# Substitutions in a nanobody against a rhodanese-like protein

The target was thiosulfate sulfurtransferase/rhodanese-like domain-containing protein 1, isoform X1, from the kangaroo rat *Dipodomys*.

Target sequence: MLQALRRPVGSTFPRLKIAVRTMTGVPTVSLPELRSLLASGRARLIDVRSREEAAAGTIPGALNIPVSELESALRMDPATFQALFSEEKPRLEDENLVFFCQMGKRGFQATQLARALGYTGARNYSGAYKEWSEKDH

Starting nanobody: QVQLQESGGGLVQAGGSLRLSCAASGTVSNIILMGWYRQAPGKERELVAGILKDGRLYYADSVKSRFTISRDNAKNTVYLQMNSLKPEDTAVYYCAAFDQDEGLYQYWGQGTQVTVSS

A model of the two together, with the target as the first chain:
């Protein structure tokens, strides 16, 4: 006999949790999770550093789109994106769209921007290239 | 800033040819892509053909063997040679340029009408 009663306990903090989440920024990806996504081929990874930074080294498979270009890139039609970047434009429903930069700030900005444009699955690799380059690749 | 001046549109019978031109002026050194877009009534604007700064070319499948994009770097001008025109090619054709230094800012021409009659 399944009578699991889930009592709606009068939670006194649901609004507080929502406010704290909106104040703490964007969803993030840890290094272990990023490695898992890359190994399974599920990550769509965007390096938002400058072209000079990315040319000196990036995370394997990343597409470099400097943060100053990102809004235009995500707003353009898919054919133009394909022509410019030789890759498919991310779909709005992509769940593993991951941005990173050198230290975390530009990746946070990129994630905020992408989510505002409707990429609700966008996340920031907050450890960024600094962490990646310091750890095993 | 970049200004784009299109020319070459008009009325042509099916099977005919037209050549569109787009002259770019202003600060053109950082344009990464110049292309031709078209918009037919009731349809979305679509990229028809493009030429990148590094020379790579793009064509939409619907025009691939019939249209040719080319560039004269001395004149900062891009051309679209349109052969074997069909009524389905009827649209306003727009030239666009994408400036890499200004965050991939998009510059657009005013458009030129191409009408292909049966």

The site was mostly helical, with a nonpolar patch on the target (Met76, Ala79, Ala83, Leu84), hydroxyl-bearing residues (Ser68, Ser72, Thr80, Ser86) and the charged Arg51 and Glu69. Numbering is sequential along each chain and follows no antibody scheme. All structures and binding outcomes were computed, not measured.

Each step modified the working design, the best so far. Substituted residues always belong to the nanobody.

## Step 1: F98Y

Phe98 in CDR3 rested against target Thr80. The variant and the working design were predicted to bind about equally, so Phe98 stayed. Tyrosine also reached target Met76, but its hydroxyl brought no apparent benefit.

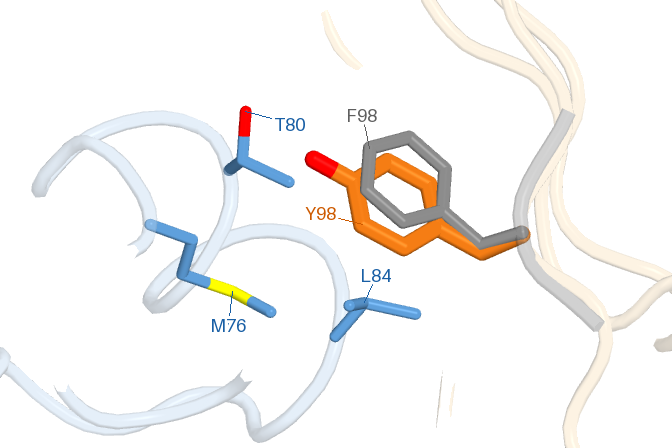
F98Y near target Met76, Thr80 and Leu84, with the old side chain gray, the new one orange and target residues blue. Only one of the repeated predictions is pictured each time, with dashes for its possible hydrogen bonds; the text counts only contacts that most of the models share.

## Step 2: I32Y, L52R and L104K

Ile32, Leu52 and Leu104 contacted target Leu84, Ala83 and Glu69, respectively. Predicted affinity sank far below that of the working design, and the variant could not be placed reliably. Replacing two leucines with charged residues may have cost nonpolar contact, though no substitution was isolated.

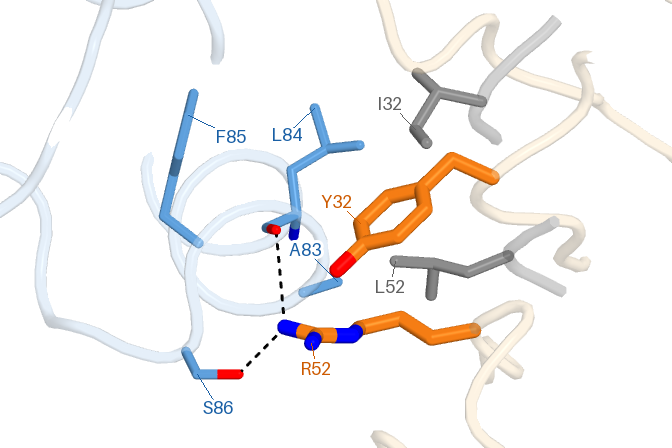
L52R and I32Y near target Ala83, Leu84, Phe85 and Ser86.

## Step 3: L33F

Leu33 in CDR1 lay against target Leu84. Predicted affinity improved, and the variant became the working design. Phe33 kept that contact, while nanobody Phe98 gained target Met76 and Leu84, and nanobody Leu104 also reached Leu84. The larger ring probably consolidated a hydrophobic cluster around this leucine.

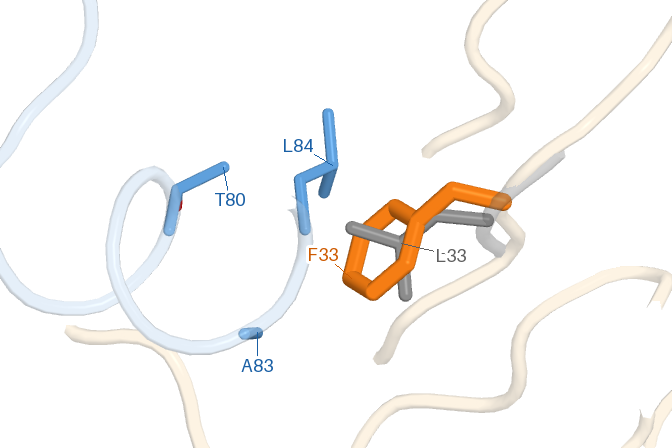
L33F near target Thr80, Ala83 and Leu84.

## Step 4: F33L, Q100H and G103H

Phe33 contacted target Leu84, Gln100 met Arg51, and Gly103 grazed Ser68, Glu69 and Ser72. The variant was predicted to bind far more weakly than the working design and was dropped. His100 hydrogen-bonded to target Arg51 and His103 to the Ser68 backbone, but nanobody Phe98 lost Met76 and Leu84. Undoing L33F likely explained part of the decline.

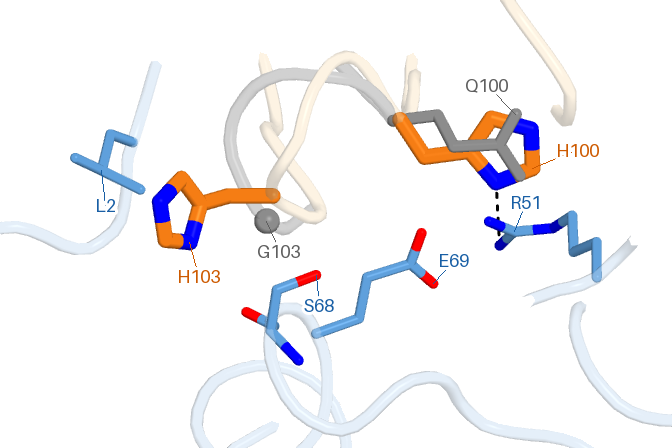
G103H and Q100H near target Arg51, Ser68 and Glu69.

## Step 5: L52M

Leu52 in CDR2 only brushed target Ala83 and Leu84. Computed affinity stayed about level, and leucine was retained. Met52 settled against Leu84, and nanobody Arg56 hydrogen-bonded to the backbone of both target residues. These extra contacts gave no evident advantage.

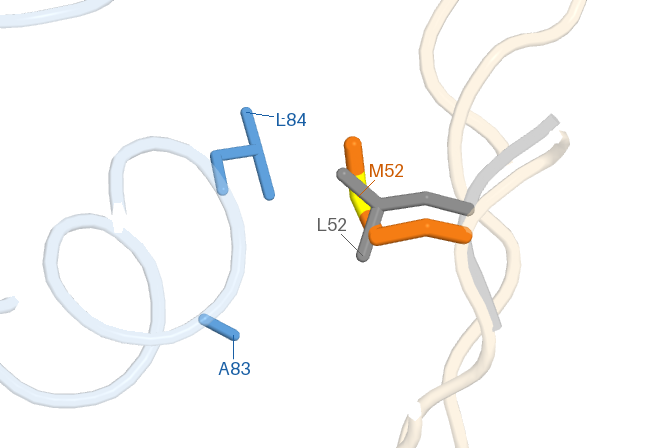
L52M near target Ala83 and Leu84.

## Step 6: G103L

Gly103 sat lightly against target Ser68, Glu69 and Ser72. Predicted affinity was severely compromised, and glycine was kept. Leu103 made a backbone hydrogen bond to Ser72, but the nanobody shifted and its Leu104 lost target Leu84. The loop probably needed glycine's small size or backbone freedom, which would also fit the G103H variant.

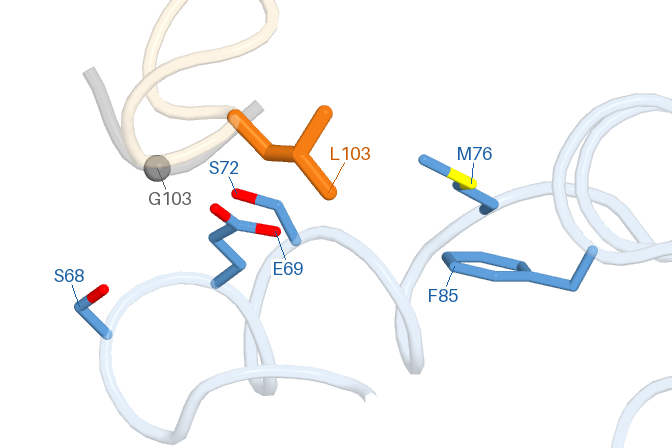
G103L near target Ser68, Glu69, Ser72, Met76 and Phe85.

## Step 7: M34T, Y58T and F98Y

Met34 had no stable target contact, Tyr58 lay against target Ala83, and Phe98 touched Met76, Thr80 and Leu84. The variant was predicted to bind more tightly than the working design and replaced it.

Thr34 remained off the interface, Thr58 kept Ala83, and Tyr98 kept Met76 and Thr80. Nanobody Phe33 gained target Thr80, while Tyr98 and Leu104 were no longer against Leu84. F98Y had been neutral in the starting design, and the contacts did not reveal which substitution helped.

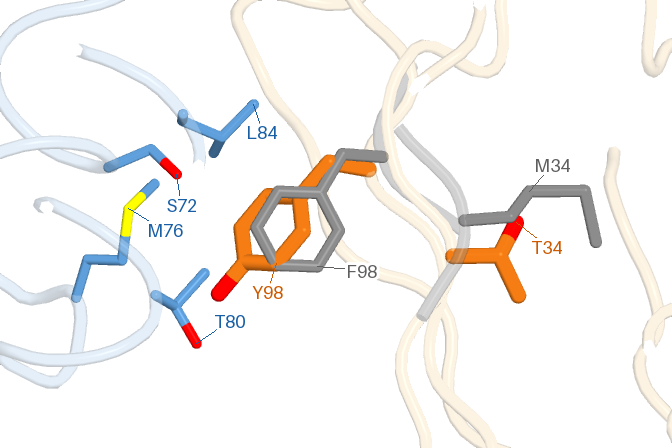
F98Y and M34T with target Ser72, Met76, Thr80 and Leu84.

## Step 8: F33L, L52R and Y98D

Phe33 covered target Thr80, Ala83 and Leu84, Leu52 skimmed the latter two, and Tyr98 contacted Met76 and Thr80. Expected affinity fell far below that of the working design, with no dependable binding orientation. Removing two rings and adding two charges beside a largely nonpolar surface plausibly dismantled the cluster.

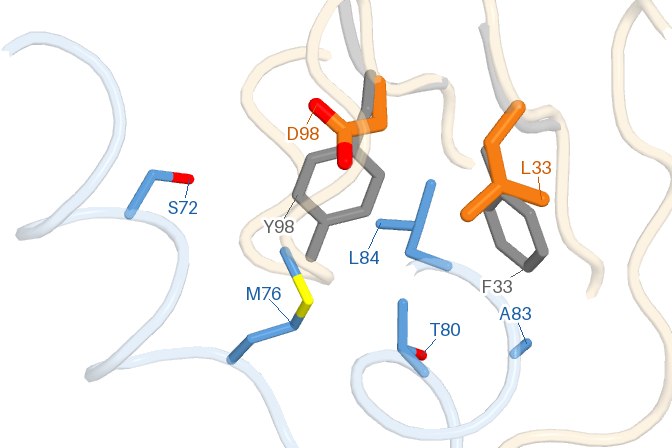
F33L and Y98D, laid onto the earlier design's pose, near target Met76, Thr80, Ala83 and Leu84.

## Step 9: Q100W

Gln100 rested against target Arg51. Predicted affinity was compromised, and the substitution was discarded. Trp100 only grazed Arg51 and Glu69, although nanobody Leu104 gained target Met76. A rigid indole probably fitted this charged spot less well than a flexible polar chain.

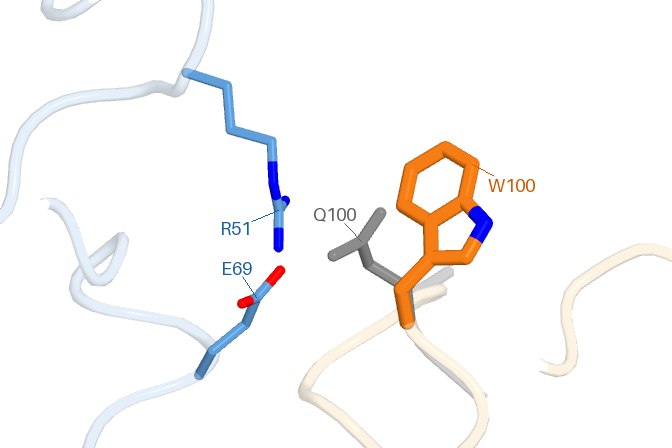
Q100W near target Arg51 and Glu69.

## Step 10: N30F

Asn30 in CDR1 made no lasting target contact. The variant was predicted to bind about as well as the working design, which was kept. Phe30 also stayed off the target, probably explaining the tolerance. Elsewhere, nanobody Gln100 hydrogen-bonded to target Glu69 and Leu104 met Ser72, without apparent gain.

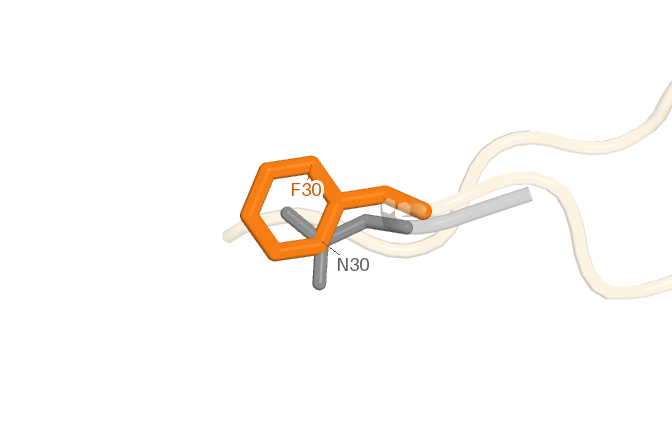
N30F, with no target residue close enough to be drawn.

## Step 11: L52Y, T58V and Q100F

Leu52 lightly touched target Ala83 and Leu84, Thr58 contacted Ala83, and Gln100 met Arg51. Modelled affinity dropped far below that of the working design, and no trustworthy complex emerged. Phe100 may have shared tryptophan's poor fit, and Tyr52 may have crowded the patch, but the effects could not be separated.

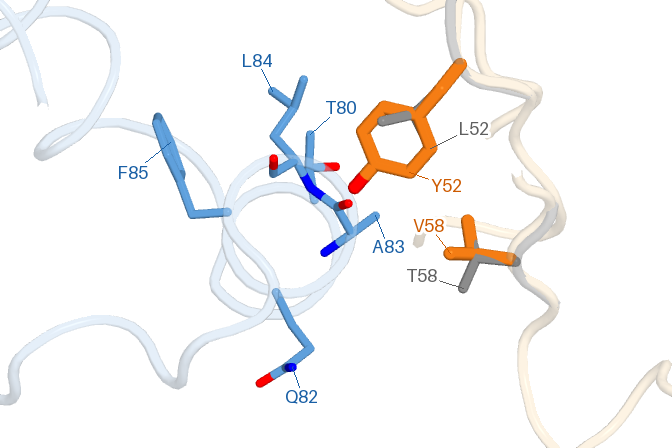
L52Y and T58V, laid onto the earlier design's pose, near target Thr80, Gln82, Ala83, Leu84 and Phe85.

## Step 12: Q100R

Gln100 again started against target Arg51. Predicted affinity was essentially unaltered, so glutamine stayed. Arg100 kept the contact, and nanobody Leu52 gained target Leu84. Repulsion between the two arginines may have offset any better packing.

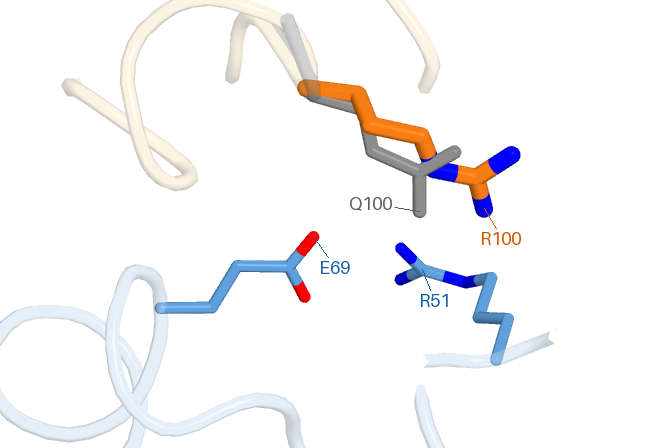
Q100R near target Arg51 and Glu69.

## Step 13: R56K, Y98V and L104F

Arg56 hydrogen-bonded to target Ser86, Tyr98 contacted Met76 and Thr80, and Leu104 lay against Glu69 with a backbone hydrogen bond to Ser72. The variant was predicted to bind much more weakly than the working design and was set aside.

Lys56 kept its bond, but Val98 touched only target Leu84. Phe104 contacted Glu69, Met76 and Phe85, while the Ser72 bond passed to nanobody Gly103. Losing the ring at 98 was a plausible, unisolated cause.

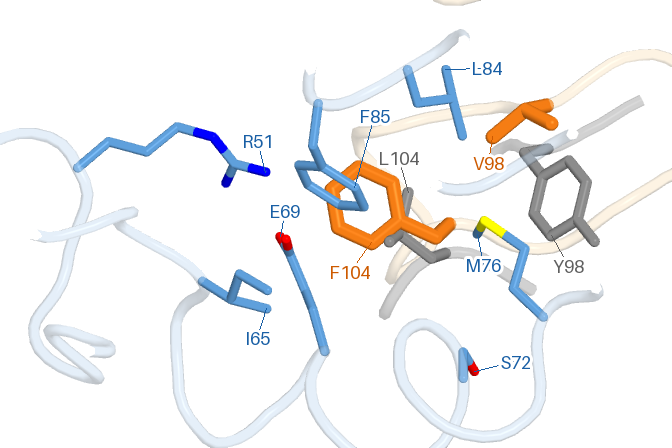
L104F and Y98V near target Glu69, Ser72, Met76, Leu84 and Phe85.

## Step 14: D99V, Q100R and Q106P

Asp99 and Gln106 had no persistent target contacts, and Gln100 met target Arg51. Predicted affinity rose above that of the working design, and all three substitutions were carried forward.

Arg100 formed a salt bridge with target Glu69 while remaining near Arg51. Val99 stayed off the target and Pro106 grazed Ser72. Nanobody Glu102 gained a backbone hydrogen bond to target Ser68, Leu104 gained Ser72, and Leu52 gained Leu84. Because Q100R alone had been neutral, its companions may have reshaped or stiffened CDR3 enough to allow the salt bridge.

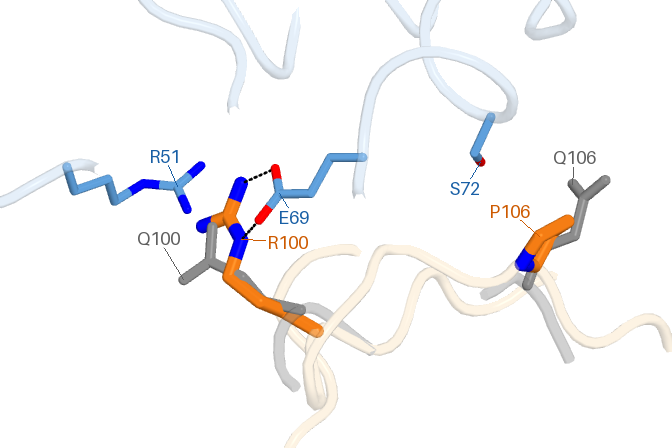
Q100R and Q106P near target Arg51, Glu69 and Ser72.

## Step 15: F33Y, G103Q and Y105W

Phe33 covered target Thr80, Ala83 and Leu84, Gly103 skimmed Ser68 and Glu69, and Tyr105 brushed Ser72. Predicted affinity was heavily compromised, and the working design stood.

Gln103 met target Ser68, and Trp105 reached Glu71, Ser72 and Arg75. However, Tyr33 lost Thr80, nanobody Arg100 lost Glu69, and Leu104 lost Ser72. The result fitted a need for glycine at 103, although the other substitutions may have contributed.

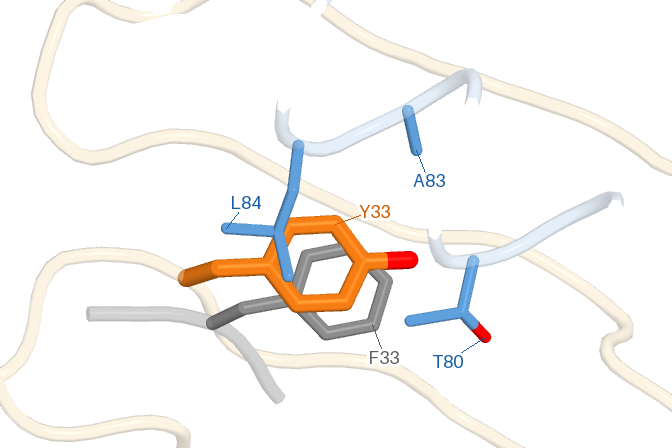
F33Y near target Thr80, Ala83 and Leu84.

## The final design and the target's preferences

The best design came from step 14 and carried L33F, M34T, Y58T, F98Y, D99V, Q100R and Q106P. It was predicted to bind far better than the starting nanobody, with a confidently modelled interface.

Final sequence: QVQLQESGGGLVQAGGSLRLSCAASGTVSNIIFTGWYRQAPGKERELVAGILKDGRLTYADSVKSRFTISRDNAKNTVYLQMNSLKPEDTAVYYCAAYVRDEGLYPYWGQGTQVTVSS

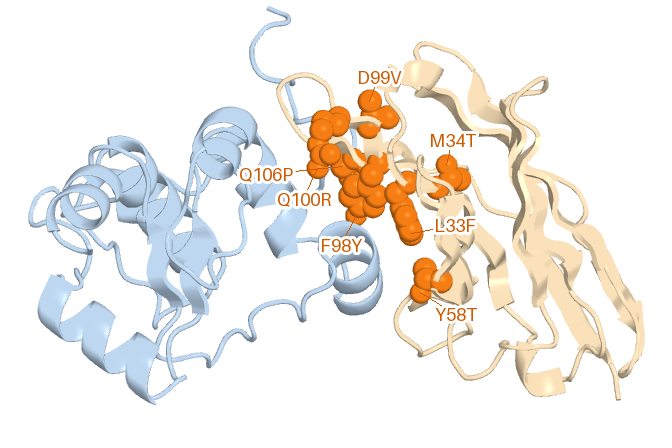
The final complex, with the target pale blue, the nanobody pale orange and side chains that differ from the start as orange spheres.

The predictions favored hydrophobic coverage of target Met76, Thr80, Ala83 and Leu84. On the nanobody, that meant phenylalanine at 33 and an aromatic ring at 98, flanked by Ile32 and leucine or methionine at 52. Threonine sufficed at 58. Framework Tyr37 hydrogen-bonded to target Thr80 and Leu47 contacted Ala79, though neither was varied.

On the polar side, the predictions favored a flexible polar residue at nanobody position 100, with arginine bridging to target Glu69 when accompanied by Val99 and Pro106. Gly103 was best kept, between Glu102 and Leu104, whose backbones bonded to target Ser68 and Ser72.

The clearest changes to avoid were a bulky side chain at 103 and tryptophan at 100. Charge at 52, 98 or 104 and loss of the ring at 98 also appeared unfavorable, but were tested only in combinations. Additional contacts alone did not reliably improve predicted binding.